# Design review: an antibody Fv against an Allomuricauda monooxygenase-family protein

The target is an antibiotic biosynthesis monooxygenase family protein from unclassified Allomuricauda, and the sequence shown may be only one domain of it. The binder is an antibody Fv, with its heavy chain variable domain called HC and its light chain variable domain called LC. Residues are numbered sequentially along each chain.

Target sequence: MYVVIYKFEVTQGQEPQFKKAWAKLTKAFMEHASSLGSRLHTDKNGDFIAYAQWPDEETFVQSKSRLPKYAMELGPQMEALCISISIIHRLNVTMDFLKRG

Starting design, HC then LC: VH: DVQLQESGPSLVKPSQTLSLTCSVTGDSLNIARLSWIRKFPGNRLEYMGYVMEFGVKVYNPSLKSRISITRDTSKNQYYLDLNSVTTEDTATYYCANMADDYWGQGTLVTVSA VL: DIVLTQSPATLSVTPGNSVSLSCRASQSVSNNLHWYQQKSHESPRLLIKYASESASGIPSRFSGSGSGTDFTLSINSVETEDFGMYFCQQVYTRFFTFGGGTKLEIK

Structure prediction before any mutation:
């Protein structure tokens, strides 16, 4: 199981619109690109951190190309609300003690 | 490892379009932020533009009317088009992944009649 | 645009001596400032990221300091291989910019 940690620096005042755009994109990845889900967090500086879970690295790498045409604009639309988007970690899960919710 | 290689003409006439290709080989997982940078004969660097993680394009305002950066993910290639060139566009052109500090070796493009 | 002003434009130094290169930003960039080295006939190389973090494989004689608008690259005991151009770059805004560069040359 493969995990990607994103950091989003969102343009001041665009945080509600960003959360909506992030949710739309995340649902599209879950529906069309085999995402195992994601969790969005805020840190103490007001930046957003996302934990994104995938079956494997190849599925993640191919994820944007697997989106249907209507969903191809969701990433750019979310990104337009950001100053920056960075992948800060690419991780393989070695032990998993999370409770299923 | 990632390898970046610029290719295209070394000589372009004024008023024409300068077109370059950046070919990416190796681990394509790290090419999410491919940038075009140029170095002028006086050793000044200019950041020309890049493609963001989800495909948004960011262009140097001074070049915005003349520049186009595109990509073909099936070929792992990125393209720079600079329209209406003048002799002031003579420079060494680089493609780079700035996040991971991978640079092509650069290609000198001379604009002259 | 955020303008980065590097000084001096040229710095002549005898190998073994230490030097400091200055980069000043037209507005605060917090710690979002990188330093690059470019030797003759080579591509640029990242030395320092985020004002003070050494990039992978960079000799310890290179160090960075500062925040906000004033930044310094220090080179302790300059070696002959260190001569070339040094550039600062801000990554605070979506559109990145470079400073004008400092040429480090043998005295």
């Amino acid at each position: 199981m493969y995990v990607v940690i994103y950091k989003f620096e969102v343009t001041q005042g665009q945080e509600p619109q960003f959360k909506k755009a992030w949710a739309k994109l995340t649902k599209a990845f879950m529906e069309h690109a085999s995402s195992l889900g994601s969790r969005l967090h805020t840190d103490k500086n007001g930046d957003f951190i996302a934990y994104a879970q995938w079956p494997d690295e190849e599925t993640f790498v191919q994820s944007k190309s697997r989106l249907p045409k209507y969903a191809m604009e969701l990433g750019p639309q979310m990104e337009a609300l950001c100053i920056s988007i960075s992948i800060i970690h690419r991780l393989n899960v070695t032990m998993d003690f999370l409770k299923r919710g | 490892d990632v390898q970046l290689q610029e290719s295209g003409p070394s000589l372009v006439k004024p008023s024409q379009t300068l077109s370059l290709t950046c070919s990416v080989t190796g681990d394509s997982l790290n090419i999410a932020r491919l940038s075009w940078i140029r170095k002028f004969p006086g050793n000044r660097l200019e950041y020309m533009g890049y493609v963001m993680e989800f495909g948004v394009k960011v262009y140097n305002p001074s070049l915005k009317s003349r520049i186009s950066i595109t990509r073909d993910t099936s070929k792992n290639q990125y393209y720079l088009d600079l329209n209406s060139v003048t002799t002031e566009d003579t420079a060494t052109y680089y493609c780079a992944n700035m996040a991971d500090d991978y640079w092509g070796q650069g290609t000198l493009v001379t604009v002259s009649a | 645009d955020i303008v980065l002003t590097q000084s001096p434009a040229t710095l002549s130094v005898t190998p073994g001596n230490s030097v400091s290169l200055s980069c000043r930003a037209s507005q605060s960039v917090s710690n979002n400032l990188h330093w690059y080295q470019q030797k003759s006939h080579e591509s640029p190389r990242l030395l320092i990221k985020y004002a003070s973090e050494s990039a992978s494989g960079i000799p310890s004689r290179f160090s960075g300091s500062g925040s906000g608008t004033d930044f310094t690259l220090s080179i302790n005991s300059v070696e002959t291989e260190d001569f070339g151009m040094y550039f600062c770059q801000q990554v605070y805004t979506r559109f990145f910019t470079f400073g004008g560069g400092t040429k480090l040359e043998i005295k």

The starting design sits mostly on its heavy chain. HC F54, in CDR-H2, reaches into a patch formed by target L25, K64, G75, P76, M78, E79 and I85. Beside it, HC E53 forms a salt bridge with target K64, while HC M52 and HC V56 rest against target E79. HC L29 in CDR-H1 touches target E57 and V61. The light chain contributes less: the side chain of LC R94 hydrogen-bonds to the target backbone at A80 and C82. Structures here are models, and every effect on binding is a computed estimate for the interface, not a laboratory result. Each step below is compared with the baseline, meaning the most favorable design up to that point.

Step 1. The edit is HC F54→N, in CDR-H2. In the baseline this phenylalanine lies against target L25, K64, G75, P76, M78, E79 and I85, and its backbone hydrogen-bonds to E79. Predicted binding is much weaker, and the baseline stays as it was. The model gives no trustworthy placement for N54, so there are no new contacts to read. A likely reason is that asparagine, smaller and polar, cannot replace an aromatic ring among largely nonpolar neighbors.

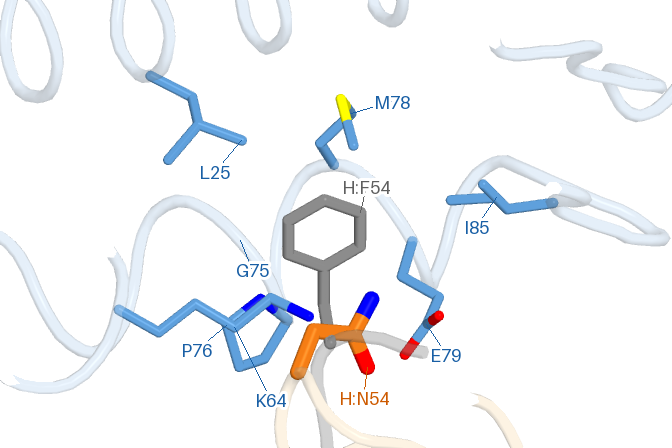
HC F54→N, with the old side chain in gray, the new one in orange and target residues L25, K64, G75, P76, M78, E79 and I85 in blue. Dashes in these pictures mark polar contacts in a single prediction; the description keeps to bonds found in a majority of the models.

Step 2. Four edits come together: HC E53→D, HC F54→M, LC Y92→N and LC R94→N. HC E53 holds target K64 through a salt bridge and touches I85, and its backbone hydrogen-bonds to K64 and E79. HC F54 fills the patch described above, LC Y92 only grazes target I83, and LC R94 bonds to the backbone of A80 and C82. The combination is predicted to be severely harmful, so the baseline is unchanged. None of the new side chains is placed reliably, and the harm cannot be assigned to any one edit. Shortened side chains at several contact points may be part of it.

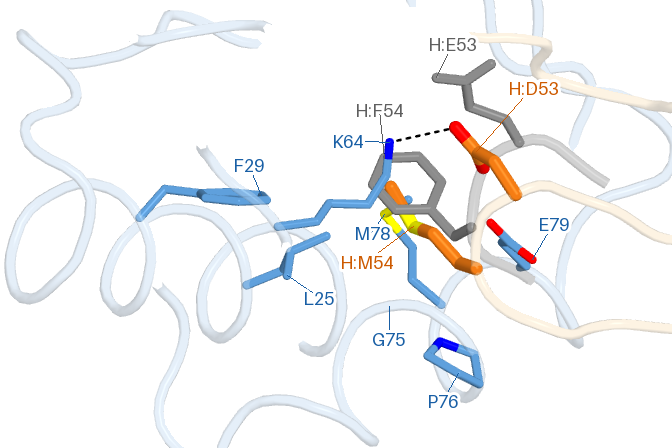
HC F54→M and HC E53→D near target residues L25, F29, K64, G75, P76, M78 and E79.

Step 3. The edits are HC Y50→I, in CDR-H2, and HC A99→Q, in CDR-H3. Neither old residue has a lasting contact with the target. The pair is favored by the calculation, and the baseline now carries I50 and Q99. HC Q99 comes to rest against target S86, while I50 still touches nothing steadily. Elsewhere, the side chain of HC R33 gains a hydrogen bond to the backbone of target I85, and LC R94 contacts C82. The longer, polar Q99 probably helps by reaching the target, but the two edits are not separated.

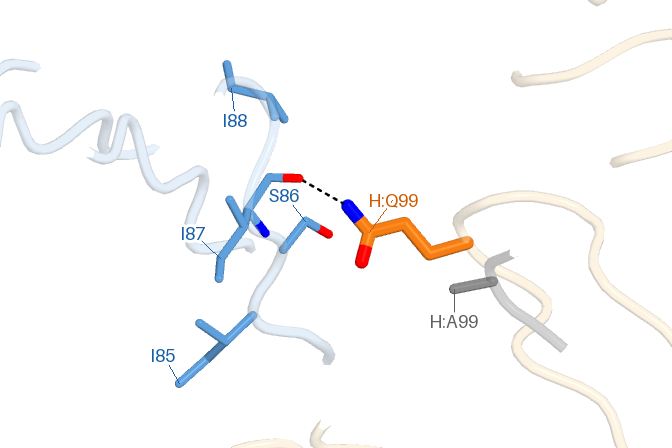
HC A99→Q near target residues I85, S86, I87 and I88.

Step 4. Here HC Q99→N is paired with LC Y50→M, in CDR-L2. HC Q99 lies against target S86, and LC Y50 hydrogen-bonds to target E9. The pair is predicted to be harmless but brings no gain, so the baseline stays. HC N99, one carbon shorter, only brushes S86, and LC M50, which is nonpolar, loses the bond to E9. LC R94 also lets go of A80, while HC F54 picks up target Y6. That new contact may offset some of the losses.

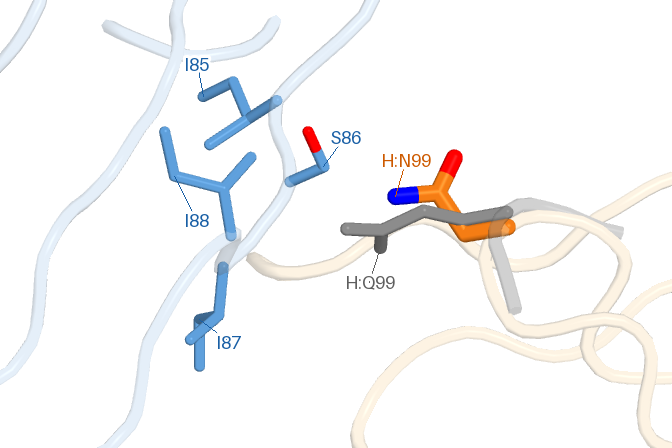
HC Q99→N near target residues I85, S86, I87 and I88.

Step 5. HC V56→F, in CDR-H2, is tried with HC Q99→N. HC V56 touches target P76, E79 and A80, with a backbone hydrogen bond to E79, and HC Q99 touches S86. Predicted affinity falls, and the baseline is kept. HC F56 retains the backbone bond and its contacts with E79 and A80 but leaves P76, and N99 has no lasting contact. HC F54 also loses P76 while gaining Y6, and LC Y50 loses its bond to E9. The larger ring at position 56 may disturb its surroundings, though the pairing leaves this open.

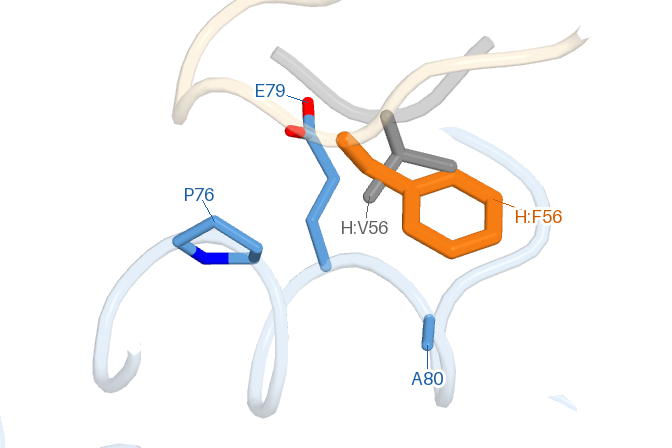
HC V56→F near target residues P76, E79 and A80.

Step 6. Four edits are made at once: HC N30→V, HC F54→M, HC Q99→R and LC R94→W. HC N30 has slight contact with target V61, I87 and R90. HC F54 fills its usual patch, HC Q99 touches S86, and LC R94 lies against A80, C82 and I83 while bonding to the backbone of the first two. This set is strongly disfavored by the calculation, and the baseline does not move. The model is unsure where any of the four new side chains belongs, so the contacts cannot say which edit matters most.

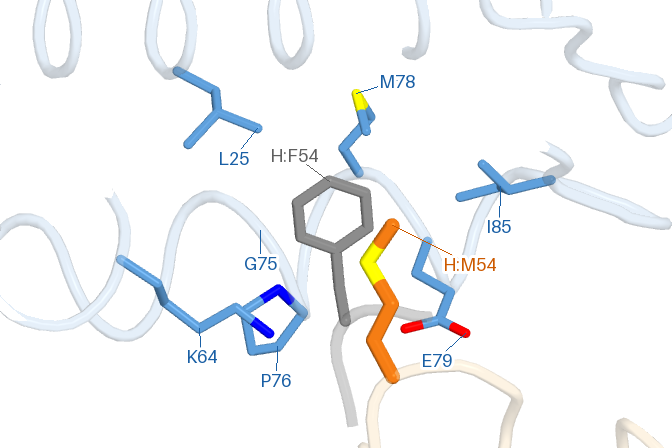
HC F54→M near target residues L25, K64, G75, P76, M78, E79 and I85.

Step 7. The edits are HC M52→F and HC Q99→E. HC M52 rests against target E79, and HC Q99 against S86. Together they are predicted to bind far worse, and the baseline remains. The whole binder shifts on the target: HC F52 just grazes E79, E99 finds no steady partner, and HC F54 trades P76 for Y6. HC R71, a framework residue, now lies near target K64, where two positive charges would be expected to repel. With the pose moved, neither edit can be judged alone.

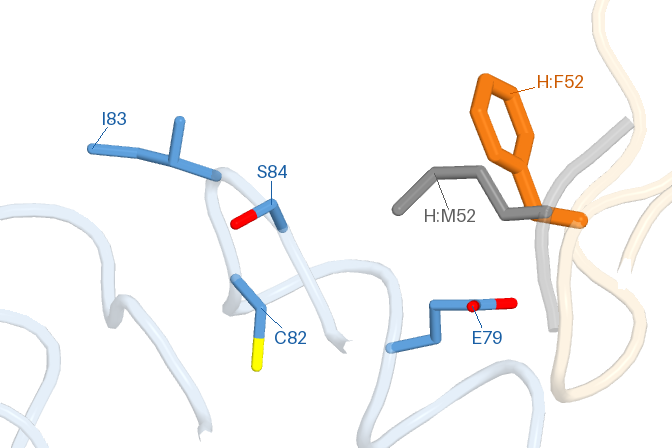
HC M52→F near target residues E79, C82, I83 and S84.

Step 8. HC L29→D, in CDR-H1, is combined with LC N32→Y, in CDR-L1. In the baseline HC L29 has only light contact with target E57 and R90, and LC N32 with E9. Predicted binding is essentially unchanged, so the baseline stands. HC D29 merely brushes V61, whereas LC Y32 lies against E9 and hydrogen-bonds to D47. The larger polar side chain on the light chain gains contacts, but they bring no predicted advantage in this pairing.

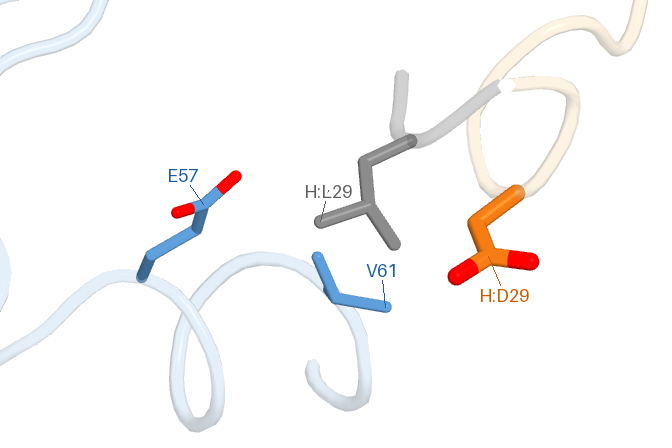
HC L29→D near target residues E57 and V61.

Step 9. Two CDR-L3 edits are made, LC R94→K and LC F96→R. LC R94 touches target A80, C82 and I83 and bonds to the backbone of A80 and C82, while LC F96 lies against I83. The pair is predicted to be helpful, and both edits join the baseline. LC K94 keeps the bond to the A80 backbone and its contact with I83, and R96 only skims S84. These contacts are fewer than before, so they do not explain the gain.

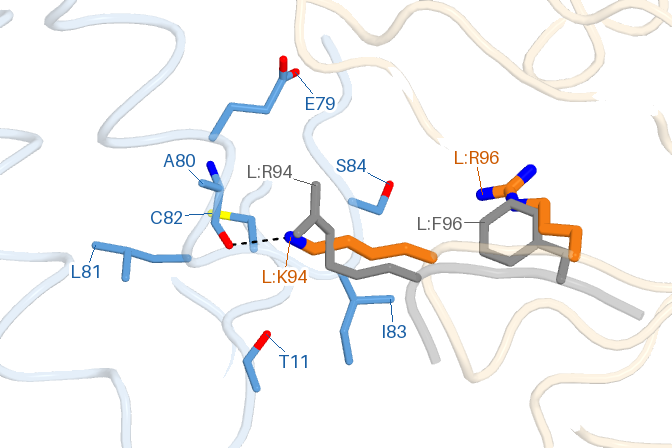
LC R94→K and LC F96→R near target residues T11, E79, A80, L81, C82, I83 and S84.

Step 10. HC V56→S is paired with LC T93→S. HC V56 lies against target P76 and E79 and makes its backbone bond to E79, and LC T93 has a faint contact with I83. Predicted binding is much weaker, and the baseline is retained. HC S56 keeps those contacts and even adds a side-chain hydrogen bond to E79, but HC E53 loses its backbone bond to K64, HC F54 leaves P76 and LC K94 leaves I83. The smaller, more polar serine may support this nonpolar stretch less well, although LC T93→S could also contribute.

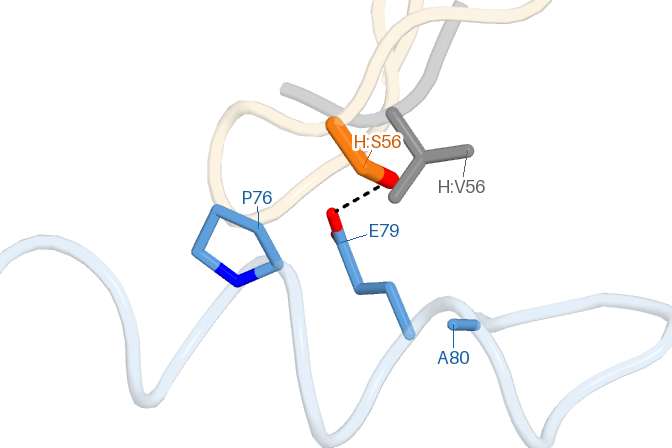
HC V56→S near target residues P76, E79 and A80.

Step 11. The edits are HC F54→M and LC Y92→N. In the current baseline HC F54 touches target Y6, L25, K64, G75, P76, M78, E79 and I85, and LC Y92 brushes I83. The pair is predicted to be harmful, and the baseline holds. HC M54 keeps G75, P76, E79 and I85 along with the backbone bond to E79, but no longer meets Y6, L25, K64 or M78. The HC E53 salt bridge with K64 disappears too. LC N92 still grazes I83. Methionine, nonpolar but not aromatic, seems to fill the patch less completely.

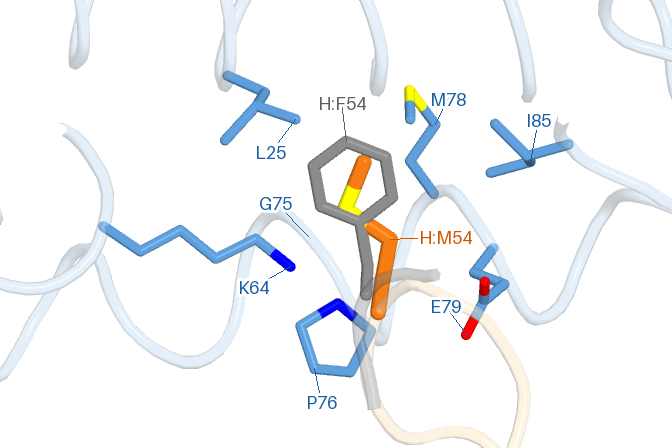
HC F54→M near target residues L25, K64, G75, P76, M78, E79 and I85.

Step 12. A single edit, HC A32→Y, is made in CDR-H1. The alanine has only a faint contact with target K64. This change is disfavored by the calculation, and the baseline keeps A32. HC Y32 skims V61 and K64 without settling against either. The added bulk appears to earn little contact, but the contacts alone do not show why binding should be predicted to worsen.

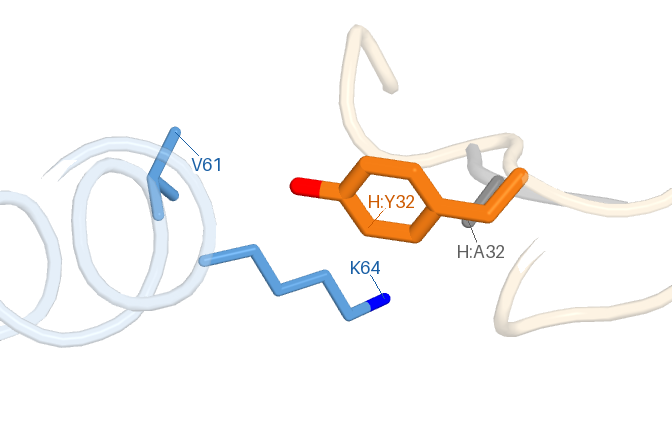
HC A32→Y near target residues V61 and K64.

Step 13. HC R33→Q, also in CDR-H1, is tried alone. The arginine side chain hydrogen-bonds to the backbone of target I85. Predicted affinity rises, and Q33 enters the baseline. The glutamine keeps that same bond, and HC L29 gains contact with V61. A neutral side chain evidently suffices for the bond in the model, so the positive charge may have been unnecessary here.

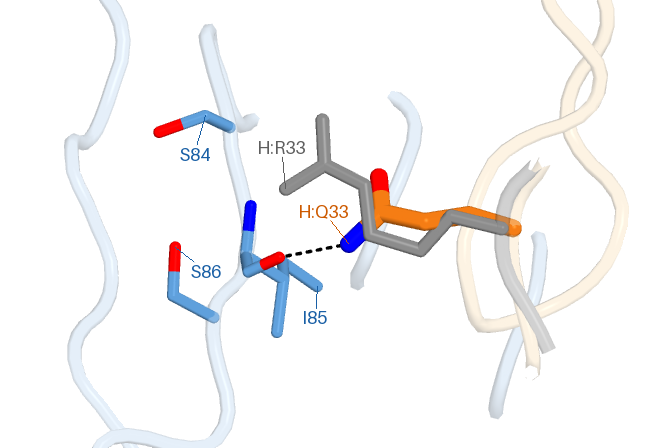
HC R33→Q near target residues S84, I85 and S86.

Step 14. Four edits arrive together: HC A32→L, HC M52→F, HC V56→Y and LC N32→R. HC A32 brushes target K64, HC M52 lies against E79, HC V56 touches P76, E79 and A80, and LC N32 grazes E9. The set is predicted to bind better, and all four are carried forward. HC L32 now meets Y6, I85, S86 and I87; F52 adds S84 and I85 to E79; Y56 keeps the contacts of V56. LC R32 forms salt bridges with E9 and D47 and bonds to the N45 backbone. HC D27 also gains a salt bridge with R90, though HC F54 loses M78 and I85. Added nonpolar contact and paired opposite charges plausibly help, but no single edit can take the credit.

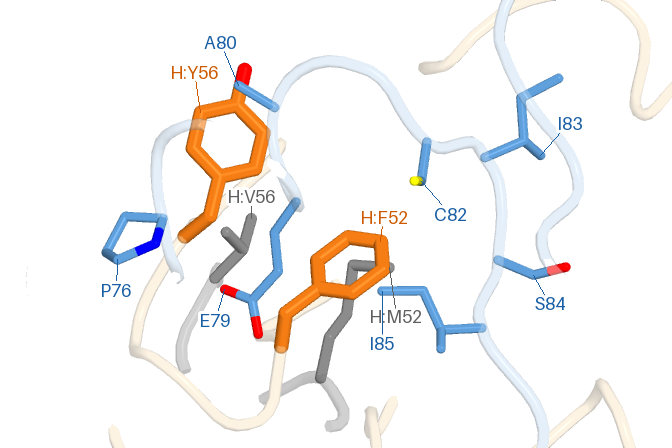
HC M52→F and HC V56→Y near target residues P76, E79, A80, C82, I83, S84 and I85.

Step 15. LC S30→R, in CDR-L1, is a single edit at a residue with no lasting target contact. It is predicted to be harmless, neither gaining nor losing appreciably, and the baseline keeps S30. The arginine reaches target Q12 and lies against it. Because Q12 is uncharged, it offers no salt bridge to the new positive charge, which may be why the extra contact adds little.

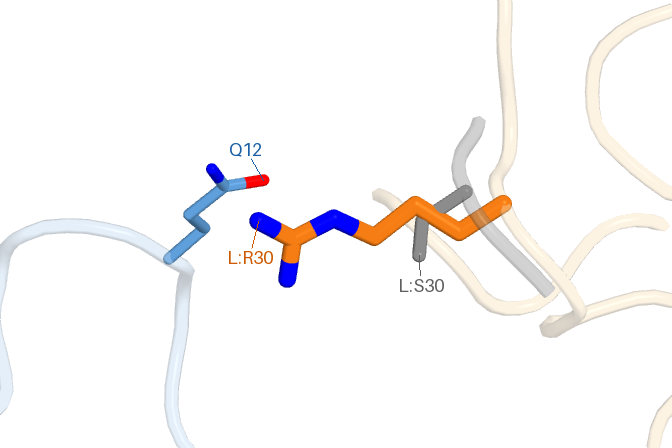
LC S30→R near target residue Q12.

Step 16. HC Q33→E is paired with HC F52→W. HC Q33 touches target I85 and bonds to its backbone, while HC F52 lies against E79, S84 and I85. Predicted binding is weaker, and the baseline is unchanged. HC E33 loses its steady contact, and W52 keeps E79 but exchanges S84 and I85 for I83. LC R32 loses its bond to the N45 backbone, and LC Y50 its bond to K7. The negatively charged glutamate seems a poor stand-in for neutral glutamine, but the tryptophan may share the blame.

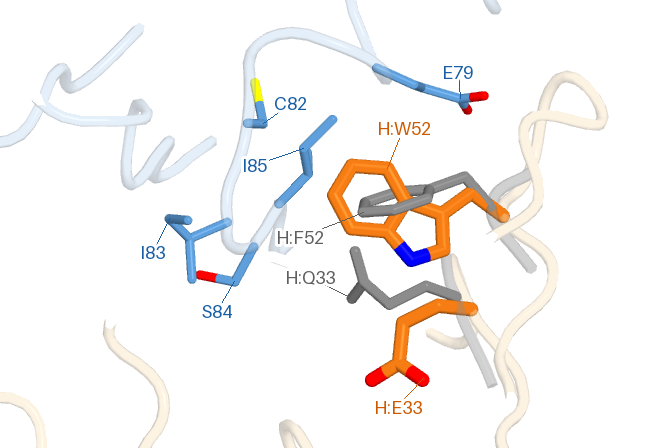
HC F52→W and HC Q33→E near target residues E79, C82, I83, S84 and I85.

Step 17. HC N30→T is made alone in CDR-H1. The asparagine touches target I87 and hydrogen-bonds to R90. The calculation sees no meaningful difference, so the baseline stays. HC T30 only brushes I87 and R90, and HC L29 loses its contact with R90. The lost hydrogen bond therefore appears to carry little weight in the prediction.

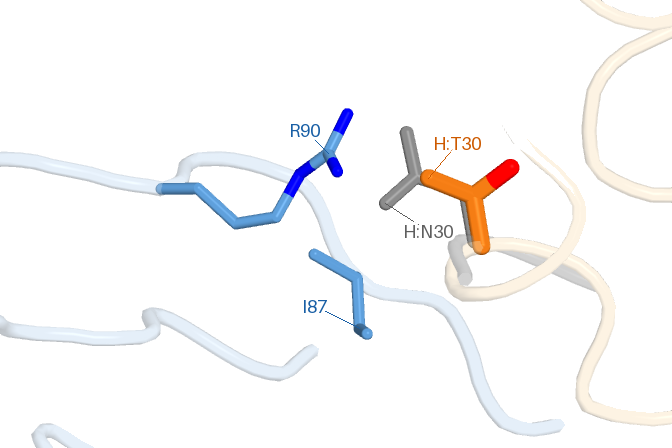
HC N30→T near target residues I87 and R90.

Step 18. LC V91→S is a single edit in CDR-L3. The valine has slight contact with target E9 and I83. Predicted affinity is about level, and the baseline keeps V91. LC S91 grazes the same two residues, while LC R96 moves against I83. With so little contact at position 91 before or after, a change from nonpolar to polar has little to act on.

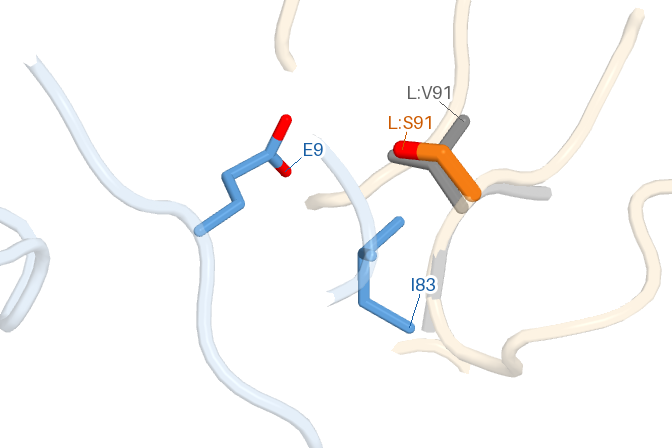
LC V91→S near target residues E9 and I83.

The overall best is the design reached at step 14, predicted to bind far better than the start. It carries HC A32→L, R33→Q, Y50→I, M52→F, V56→Y and A99→Q, with LC N32→R, R94→K and F96→R.

Final design, HC then LC: VH: DVQLQESGPSLVKPSQTLSLTCSVTGDSLNILQLSWIRKFPGNRLEYMGIVFEFGYKVYNPSLKSRISITRDTSKNQYYLDLNSVTTEDTATYYCANMQDDYWGQGTLVTVSA VL: DIVLTQSPATLSVTPGNSVSLSCRASQSVSNRLHWYQQKSHESPRLLIKYASESASGIPSRFSGSGSGTDFTLSINSVETEDFGMYFCQQVYTKFRTFGGGTKLEIK

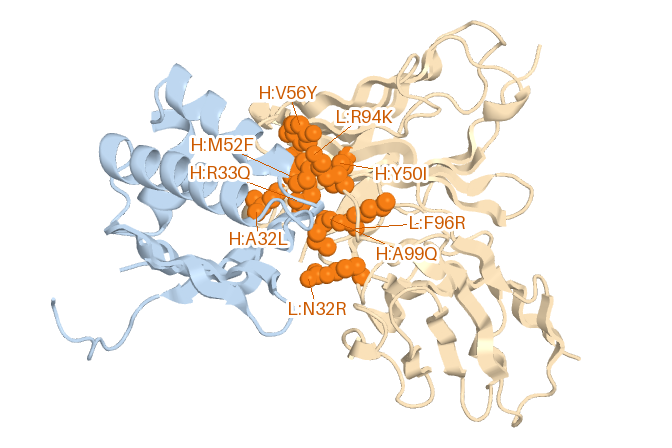
The whole final complex, with the target in pale blue, the binder in pale orange and the side chains that differ from the start as orange spheres.

What this target wants from a binder, as far as the predictions favor anything, is first a large aromatic side chain at HC 54, set among L25, F29, K64, M72, G75, P76 and E79. Asparagine there is strongly disfavored on its own, and methionine appears only in combinations that fare worse. Next to it, HC E53 suits the positive K64; aspartate was tried only in a failed group, so its own effect is unknown.

At HC 33 a neutral glutamine is favored over arginine, and glutamate looks unpromising, though it was tested alongside another edit. HC 32 accepts leucine within a helpful group, while tyrosine alone is disfavored, so size by itself is not the goal. HC 52 and HC 56 depend on context: phenylalanine at 52 belongs to both a harmful pair and a helpful group, and tyrosine at 56 is part of that same group, while phenylalanine and serine at 56 appear in weaker pairs. At HC 99 glutamine is a reasonable choice, and charged replacements occur only in combinations that fail.

On the light chain, a positive side chain at LC 32 can pair with the acidic E9 and D47. Lysine at 94 and arginine at 96 are favored together, for reasons the contacts leave unclear. HC 30, LC 30 and LC 91 each tolerate the one single edit tried there, so they look like poor places to seek large gains. It also seems wise to avoid adding positive charge near K64, where HC R71 already sits close, and to change HC F54 only with strong cause.